# Minibinder variants against a single-stranded DNA-binding protein from Tyzzerella

A tryptophan, the only one in the target sequence, stood on a β-strand at the site studied here. The target was a single-stranded DNA-binding protein from Tyzzerella, possibly one domain of it, and the binder was a helical protein of 85 residues. All structures and changes in binding described here were computed, and none was measured.

Target sequence: MNKSIFSGRLTANPEIKYSQGVEPIAILNFALAVERKYKKEEEPNVDFVNFVAFGKIAEFISKYCTKGKKIGIIGYLKNKTWKDENNKTKTFTEFIVEEVELLDKKENTENESKGITDEETI

Starting binder sequence: GLYDKELEEFERRNREMAEEGERIIEKIRAEAVRRLENSSLESALEYLREQAKNGVYNALYMMGYGSSEKDFLESEERKLRRRAQ

The two are predicted to dock like this:
């Protein structure tokens, strides 16, 4: 089983990009500030988490979210790895977004759960 | 905000990793060209395929590019073949 659930605030304004090719796909790399449930005086109270969204979900986040917007994410872990110049393995941890929900009430008082589920992605 | 220091460090580390990936890709391209010029096209292509299996395209493209081993190889191999003419 590889499922993860997060809620947090965008660390920056979304910067959507599109893949090269005949049928470009929207791609959004972003991060959330996720508050820790149990706070300790000598430790940070937040964790920063990297995400990637594709297609309609990427476009939705880019359209409706800005820095500081609170969203809910369901996704899964997909580590990216490579070998550096010294043949040592480097790992970048990120989560693939499958579902998104807007959690702030500022702009849409009727529907806080306005979100979409992505179609199949790799 | 309240966590600006931690956020700046997080963003800095992501940026450094992406920049390291870009340097690695440029070095791989340069080595492939050297092998093409000093050995053979086949030597250069084999080197490129080996590097792609090490996943280096992930570091270069993690911050906004859609990439795969296949897409990376198709692009880089085409460039090498053109240069060999």

In the starting model, binder helix 1 ran from target P44 and F48 to W82 and E85, while helix 2 met target K80, W82 and F92. Each variant was made from, and compared with, the best design so far, called the baseline.

## G to E at position 55 and G to Q at position 66

The binder bearing G to E at position 55 and G to Q at position 66 was predicted to stick far worse than the baseline. Binder G55, in helix 2, had grazed target T81 and W82, and G66, in the following loop, had grazed target I27. The variant could not be placed reliably on the target. Either new side chain may have lacked room, and both edits were discarded.

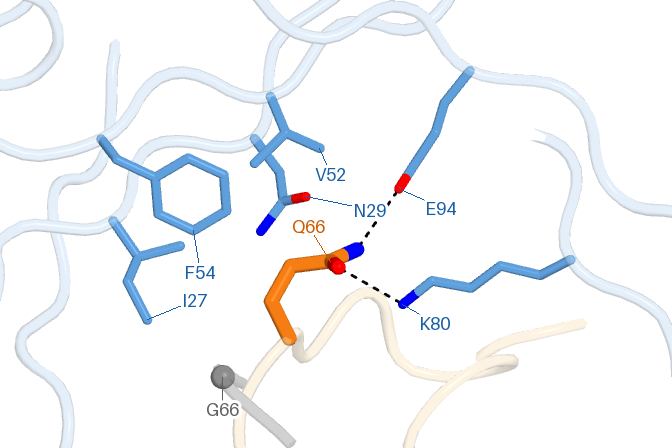
G to Q at position 66 is shown near target I27, N29 and F54, with the old side chain gray, the new one orange and target residues blue. Dashes in these pictures mark polar contacts in a single prediction; a bond that most other predictions lack is treated as absent in the text.

## M to R at position 17

With M to R at position 17, the prediction was tighter binding. In helix 1, arginine lay against target W82 and F92 as methionine had, possibly adding an attraction between its positive charge and their rings. The pose shifted: binder Y61 reached target K78, Y65 reached K17, and the G64 backbone hydrogen-bonded to N29. Binder E20 lost its salt bridge to target K90, and N58 its contacts with K80 and T81. This variant became the baseline.

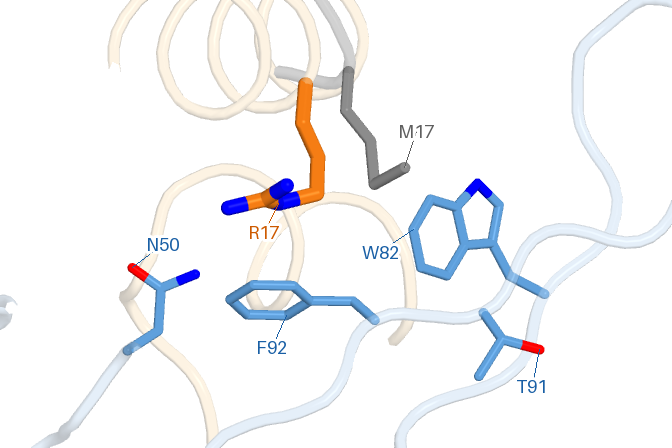
M to R at position 17 is shown with target W82 and F92.

## M to L at position 63

The variant with M to L at position 63 looked like a step backward in predicted binding. This helix 2 residue hydrogen-bonded to target K17 through its backbone both before and after, so the contacts did not explain the decline. Methionine was retained.

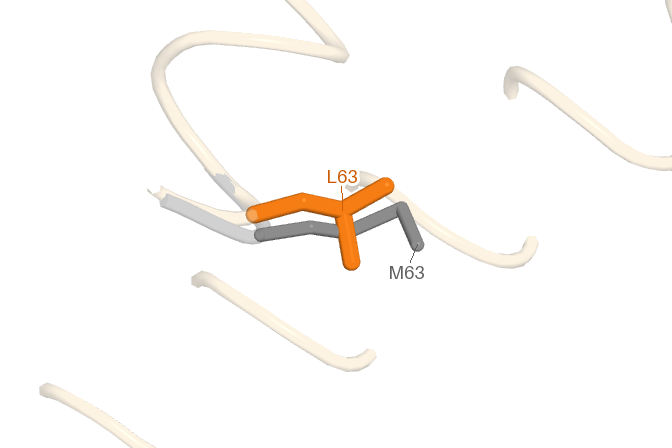
M to L at position 63 is shown, with no target residue near enough to be drawn.

## N to Y at position 58

Once N to Y at position 58 was introduced, the target was expected to find the binder a looser partner. The tyrosine, in helix 2, kept asparagine's contact with target W82 and also reached K90. However, binder R17 and M62 lost W82, and Y61 lost target K78, suggesting that the bulky ring displaced useful neighbors. The edit was dropped.

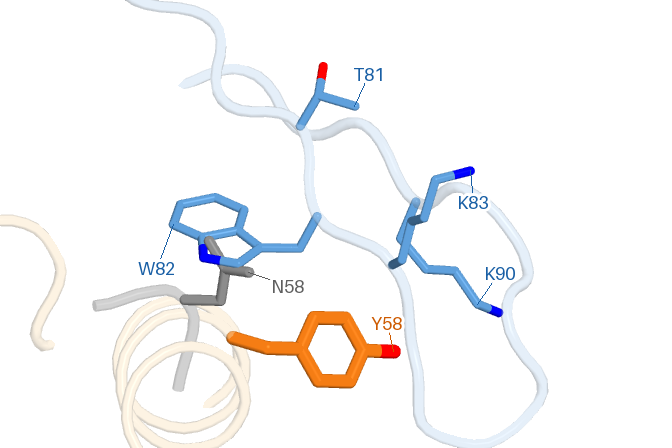
N to Y at position 58 is shown with target W82 and K90.

## S to T at position 68

The binder bearing S to T at position 68 was predicted to hold the target better than the baseline. Serine in this loop had only brushed target S19, whereas threonine rested against it, perhaps because its extra methyl group filled a small gap. Binder Y3 also gained contact with target F48. The edit was carried forward.

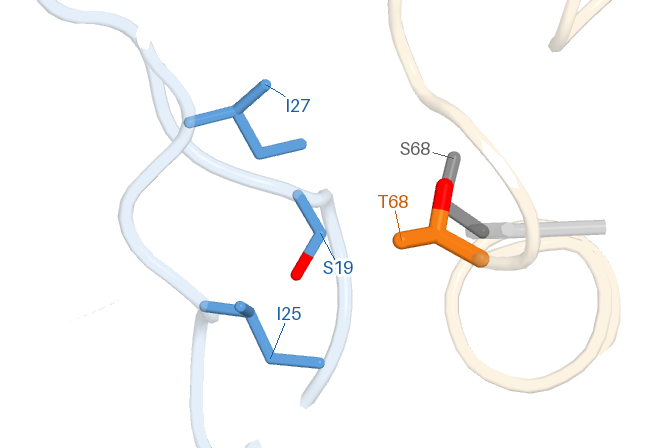
S to T at position 68 is shown with target S19, I25 and I27.

## M to L at position 63, alongside T68

When M to L at position 63 was introduced into this baseline, modelled binding became much looser. The backbone hydrogen bond to target K17 disappeared, leaving only glancing contact with K17 and N29, although binder T68 gained target I27. Branched leucine may have fitted the end of helix 2 less well than flexible methionine in both backgrounds. Methionine again stayed.

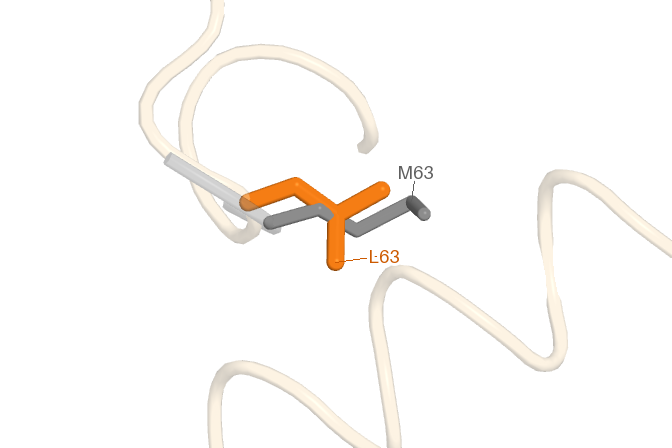
M to L at position 63 is shown, with no target residue within drawing range.

## F to Q at position 10

The variant with F to Q at position 10 appeared to be a large setback for predicted binding. The helix 1 phenylalanine had nestled against target A31, F48 and N50, and with glutamine no dependable binding arrangement emerged. A polar amide was probably a poor substitute for a ring on this largely nonpolar patch. The edit was rejected.

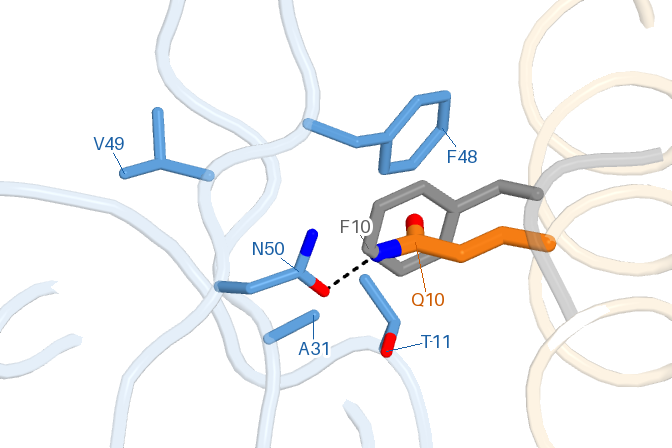
F to Q at position 10 is shown with target A31, F48 and N50.

## L to I at position 7 and R to N at position 78

With L to I at position 7 and R to N at position 78, the binder was computed to be a far looser partner. Isoleucine in helix 1 still touched target T11 and F48, while asparagine in helix 3 lost arginine's faint contact with target Q20 and V22. The pose moved: binder Y3 traded target F48 for E35 and N45, E6 left P44, and N14 lost its hydrogen bond to N50. Isoleucine's branching near the backbone may have disturbed helix 1, but neither edit was tested alone, and neither was kept.

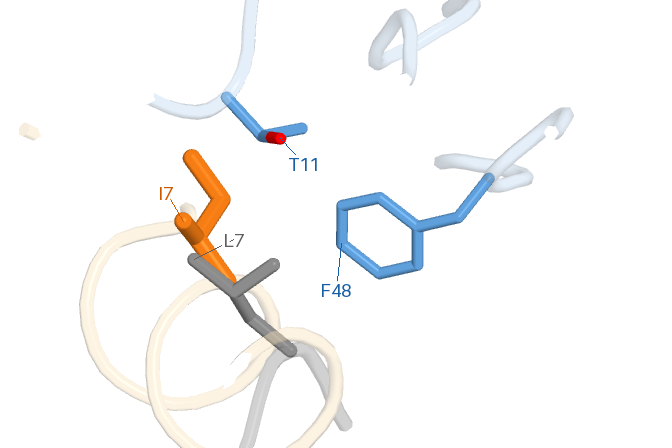
L to I at position 7 is shown with target T11 and F48.

## E to L at position 20 and R to E at position 78

The binder bearing E to L at position 20 and R to E at position 78 was predicted to adhere less well than the baseline. Binder E20, in helix 1, had hydrogen-bonded to target W82 and touched D84. Leucine, whose side chain cannot form that bond, only skimmed W82 and E85. Binder E78 made no lasting target contact, and Y3 moved from target F48 to N45. The two effects could not be separated, and the baseline stood.

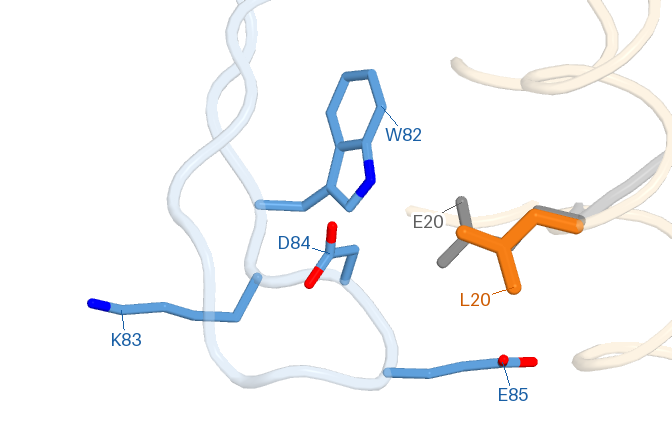
E to L at position 20 is shown with target W82, D84 and E85.

## Y to F at position 57

Introducing Y to F at position 57 gave much looser predicted binding. The helix 2 tyrosine had leaned on target K80, but phenylalanine found no stable partner. Binder N58 exchanged its hydrogen bond to K80 for one to the target T81 backbone, and R17 lost W82. The missing hydroxyl may have helped orient the ring beside the lysine. Tyrosine was retained.

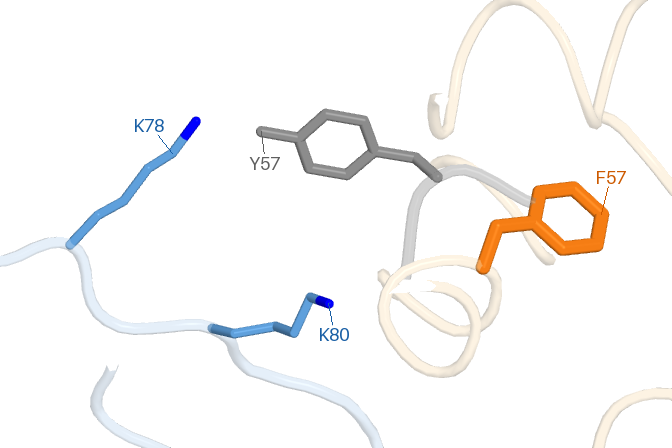
Y to F at position 57 is shown with target K78 and K80.

## G to Y at position 64

The variant with G to Y at position 64 looked like a major step backward in modelled binding. The loop glycine's backbone had hydrogen-bonded to target N29, whereas tyrosine merely grazed K17. The pose shifted, separating binder Y3 from target F48, Y57 from K80 and Y61 from K78. The loop probably needed glycine's small size or flexibility to approach the strand, and the edit was discarded.

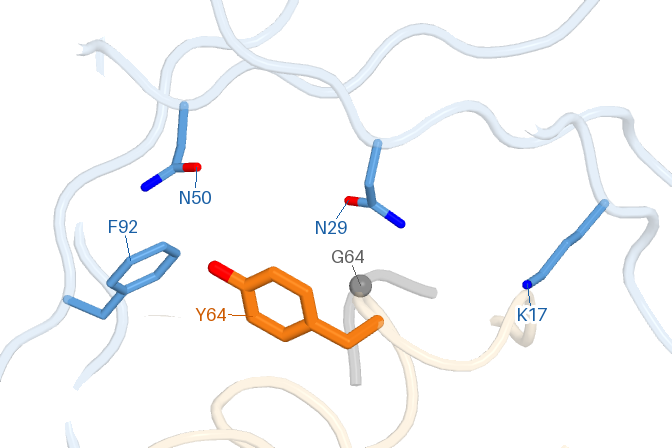
G to Y at position 64 is shown with target K17 and N29.

## T to M at position 68

With T to M at position 68, the target was expected to find the binder a weaker partner. Methionine left target S19 and reached I25, I27 and F54. Although these were chemically suitable partners, a compact polar side chain beside S19 apparently served this loop better. Threonine stayed.

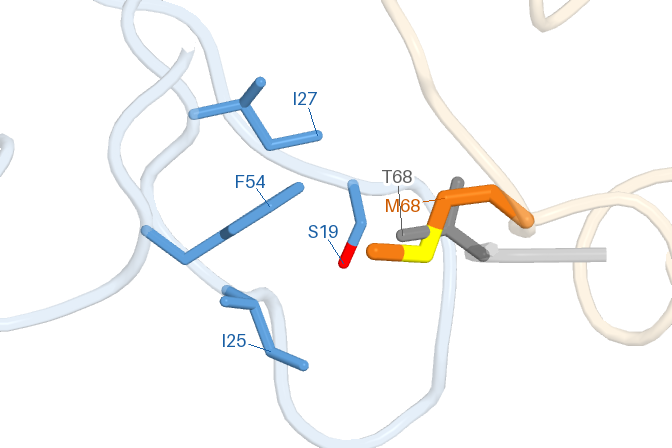
T to M at position 68 is shown with target S19, I25, I27 and F54.

## E to F at position 6 and N to D at position 58

The binder bearing E to F at position 6 and N to D at position 58 was predicted to stick better than the baseline. Phenylalanine kept the contact with target P44 and removed a negative charge near target E42 and E43, which binder L2 now touched. Aspartate replaced asparagine's hydrogen bond to target K80 with a salt bridge. Binder Y65 gained target S19, while D71 lost S19 and G21. Either edit could have supplied the benefit, and both were carried forward.

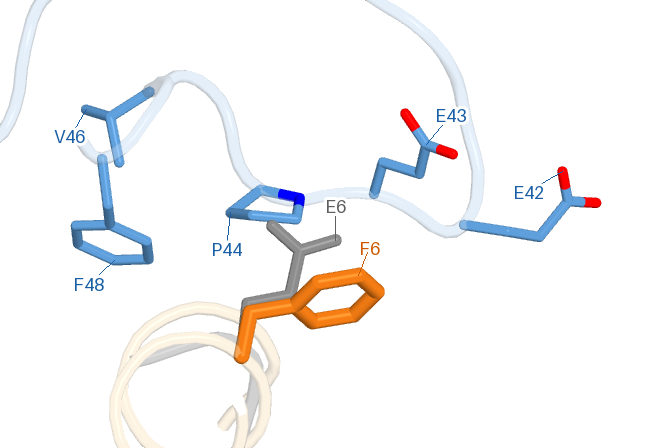
E to F at position 6 is shown with target E42, E43 and P44.

## G to F at position 66

After G to F at position 66, the prediction was far looser binding. The loop glycine had lightly touched target F54, and the variant yielded no trustworthy complex. As with the earlier glutamine, a side chain here may have obstructed the loop's turn, and this time the edit acted alone. Glycine was kept.

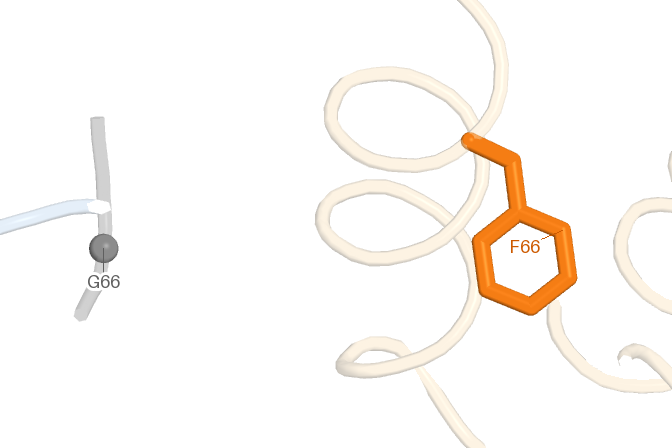
G to F at position 66 is shown laid onto the baseline's pose, with no target residue close enough to be drawn.

## R to L at position 17

The variant with R to L at position 17 amounted to a large loss of predicted affinity. Leucine still touched target W82 and F92, but binder R23 lost its salt bridge to target E85 and Y65 left S19, while D71 regained G21. Arginine had now outperformed both methionine and leucine, suggesting that its charge or reach mattered beyond simple packing. It was retained.

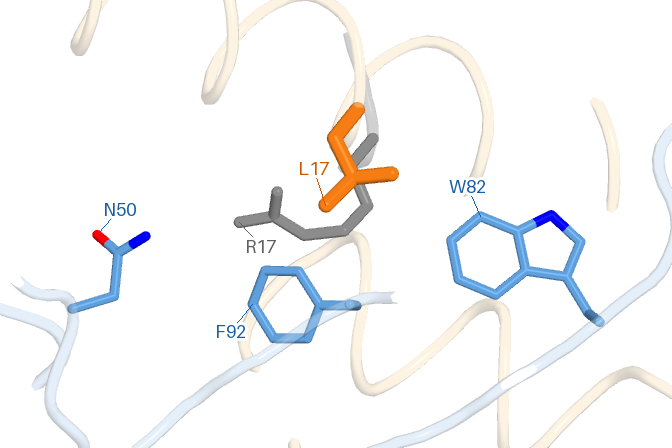
R to L at position 17 is shown with target W82 and F92.

## F to W at position 10

With F to W at position 10, the binder was computed to be a much weaker partner. Tryptophan kept target F48 and N50 and added a hydrogen bond to N50, but lost A31 and V49. Binder L2 left target E42 and Y65 left S19, while D71 regained S19 and G21. Taken with the glutamine result, this suggested a patch suited to a nonpolar ring of phenylalanine's size. The edit was dropped.

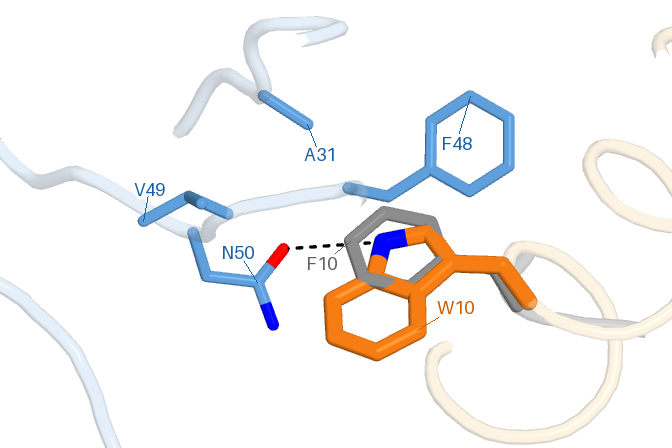
F to W at position 10 is shown with target A31, F48, V49 and N50.

## The best design and the target's preferences

The best design carried E to F at position 6, M to R at position 17, N to D at position 58 and S to T at position 68. Its predicted binding was far better than that of the starting binder, and its interface was modelled with confidence.

Final binder sequence: GLYDKFLEEFERRNRERAEEGERIIEKIRAEAVRRLENSSLESALEYLREQAKNGVYDALYMMGYGSTEKDFLESEERKLRRRAQ

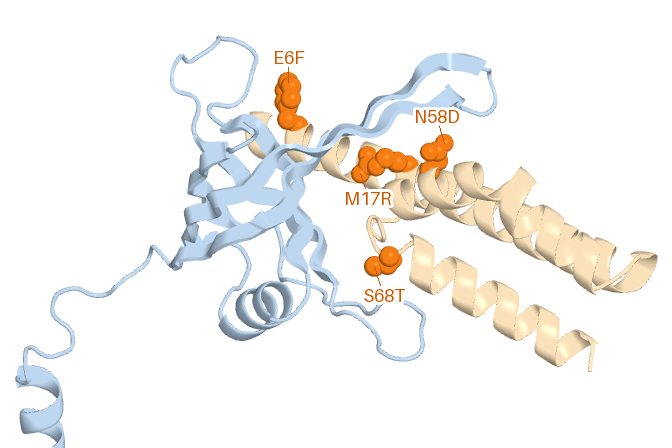
The final complex is shown with the target pale blue, the binder pale orange and the side chains that differ from the start as orange spheres.

The predictions favored a largely nonpolar helix 1 face, with binder Y3, L7 and F10 around target F48, and N14 hydrogen-bonded to target N50. They preferred arginine at binder position 17 against target W82 and F92, and tyrosine at position 57. Phenylalanine at position 6 beside target P44 and aspartate at position 58 beside target K80 were supported only as a pair. Around the loop after helix 2, they favored methionine at 63, glycines at 64 and 66, and threonine at 68 against target S19.

The predictions argued against a polar or oversized residue at binder position 10, leucine at 17 or 63, and bulky side chains at 58, 64, 66 or 68. New contacts were a poor guide when they came at the expense of existing ones.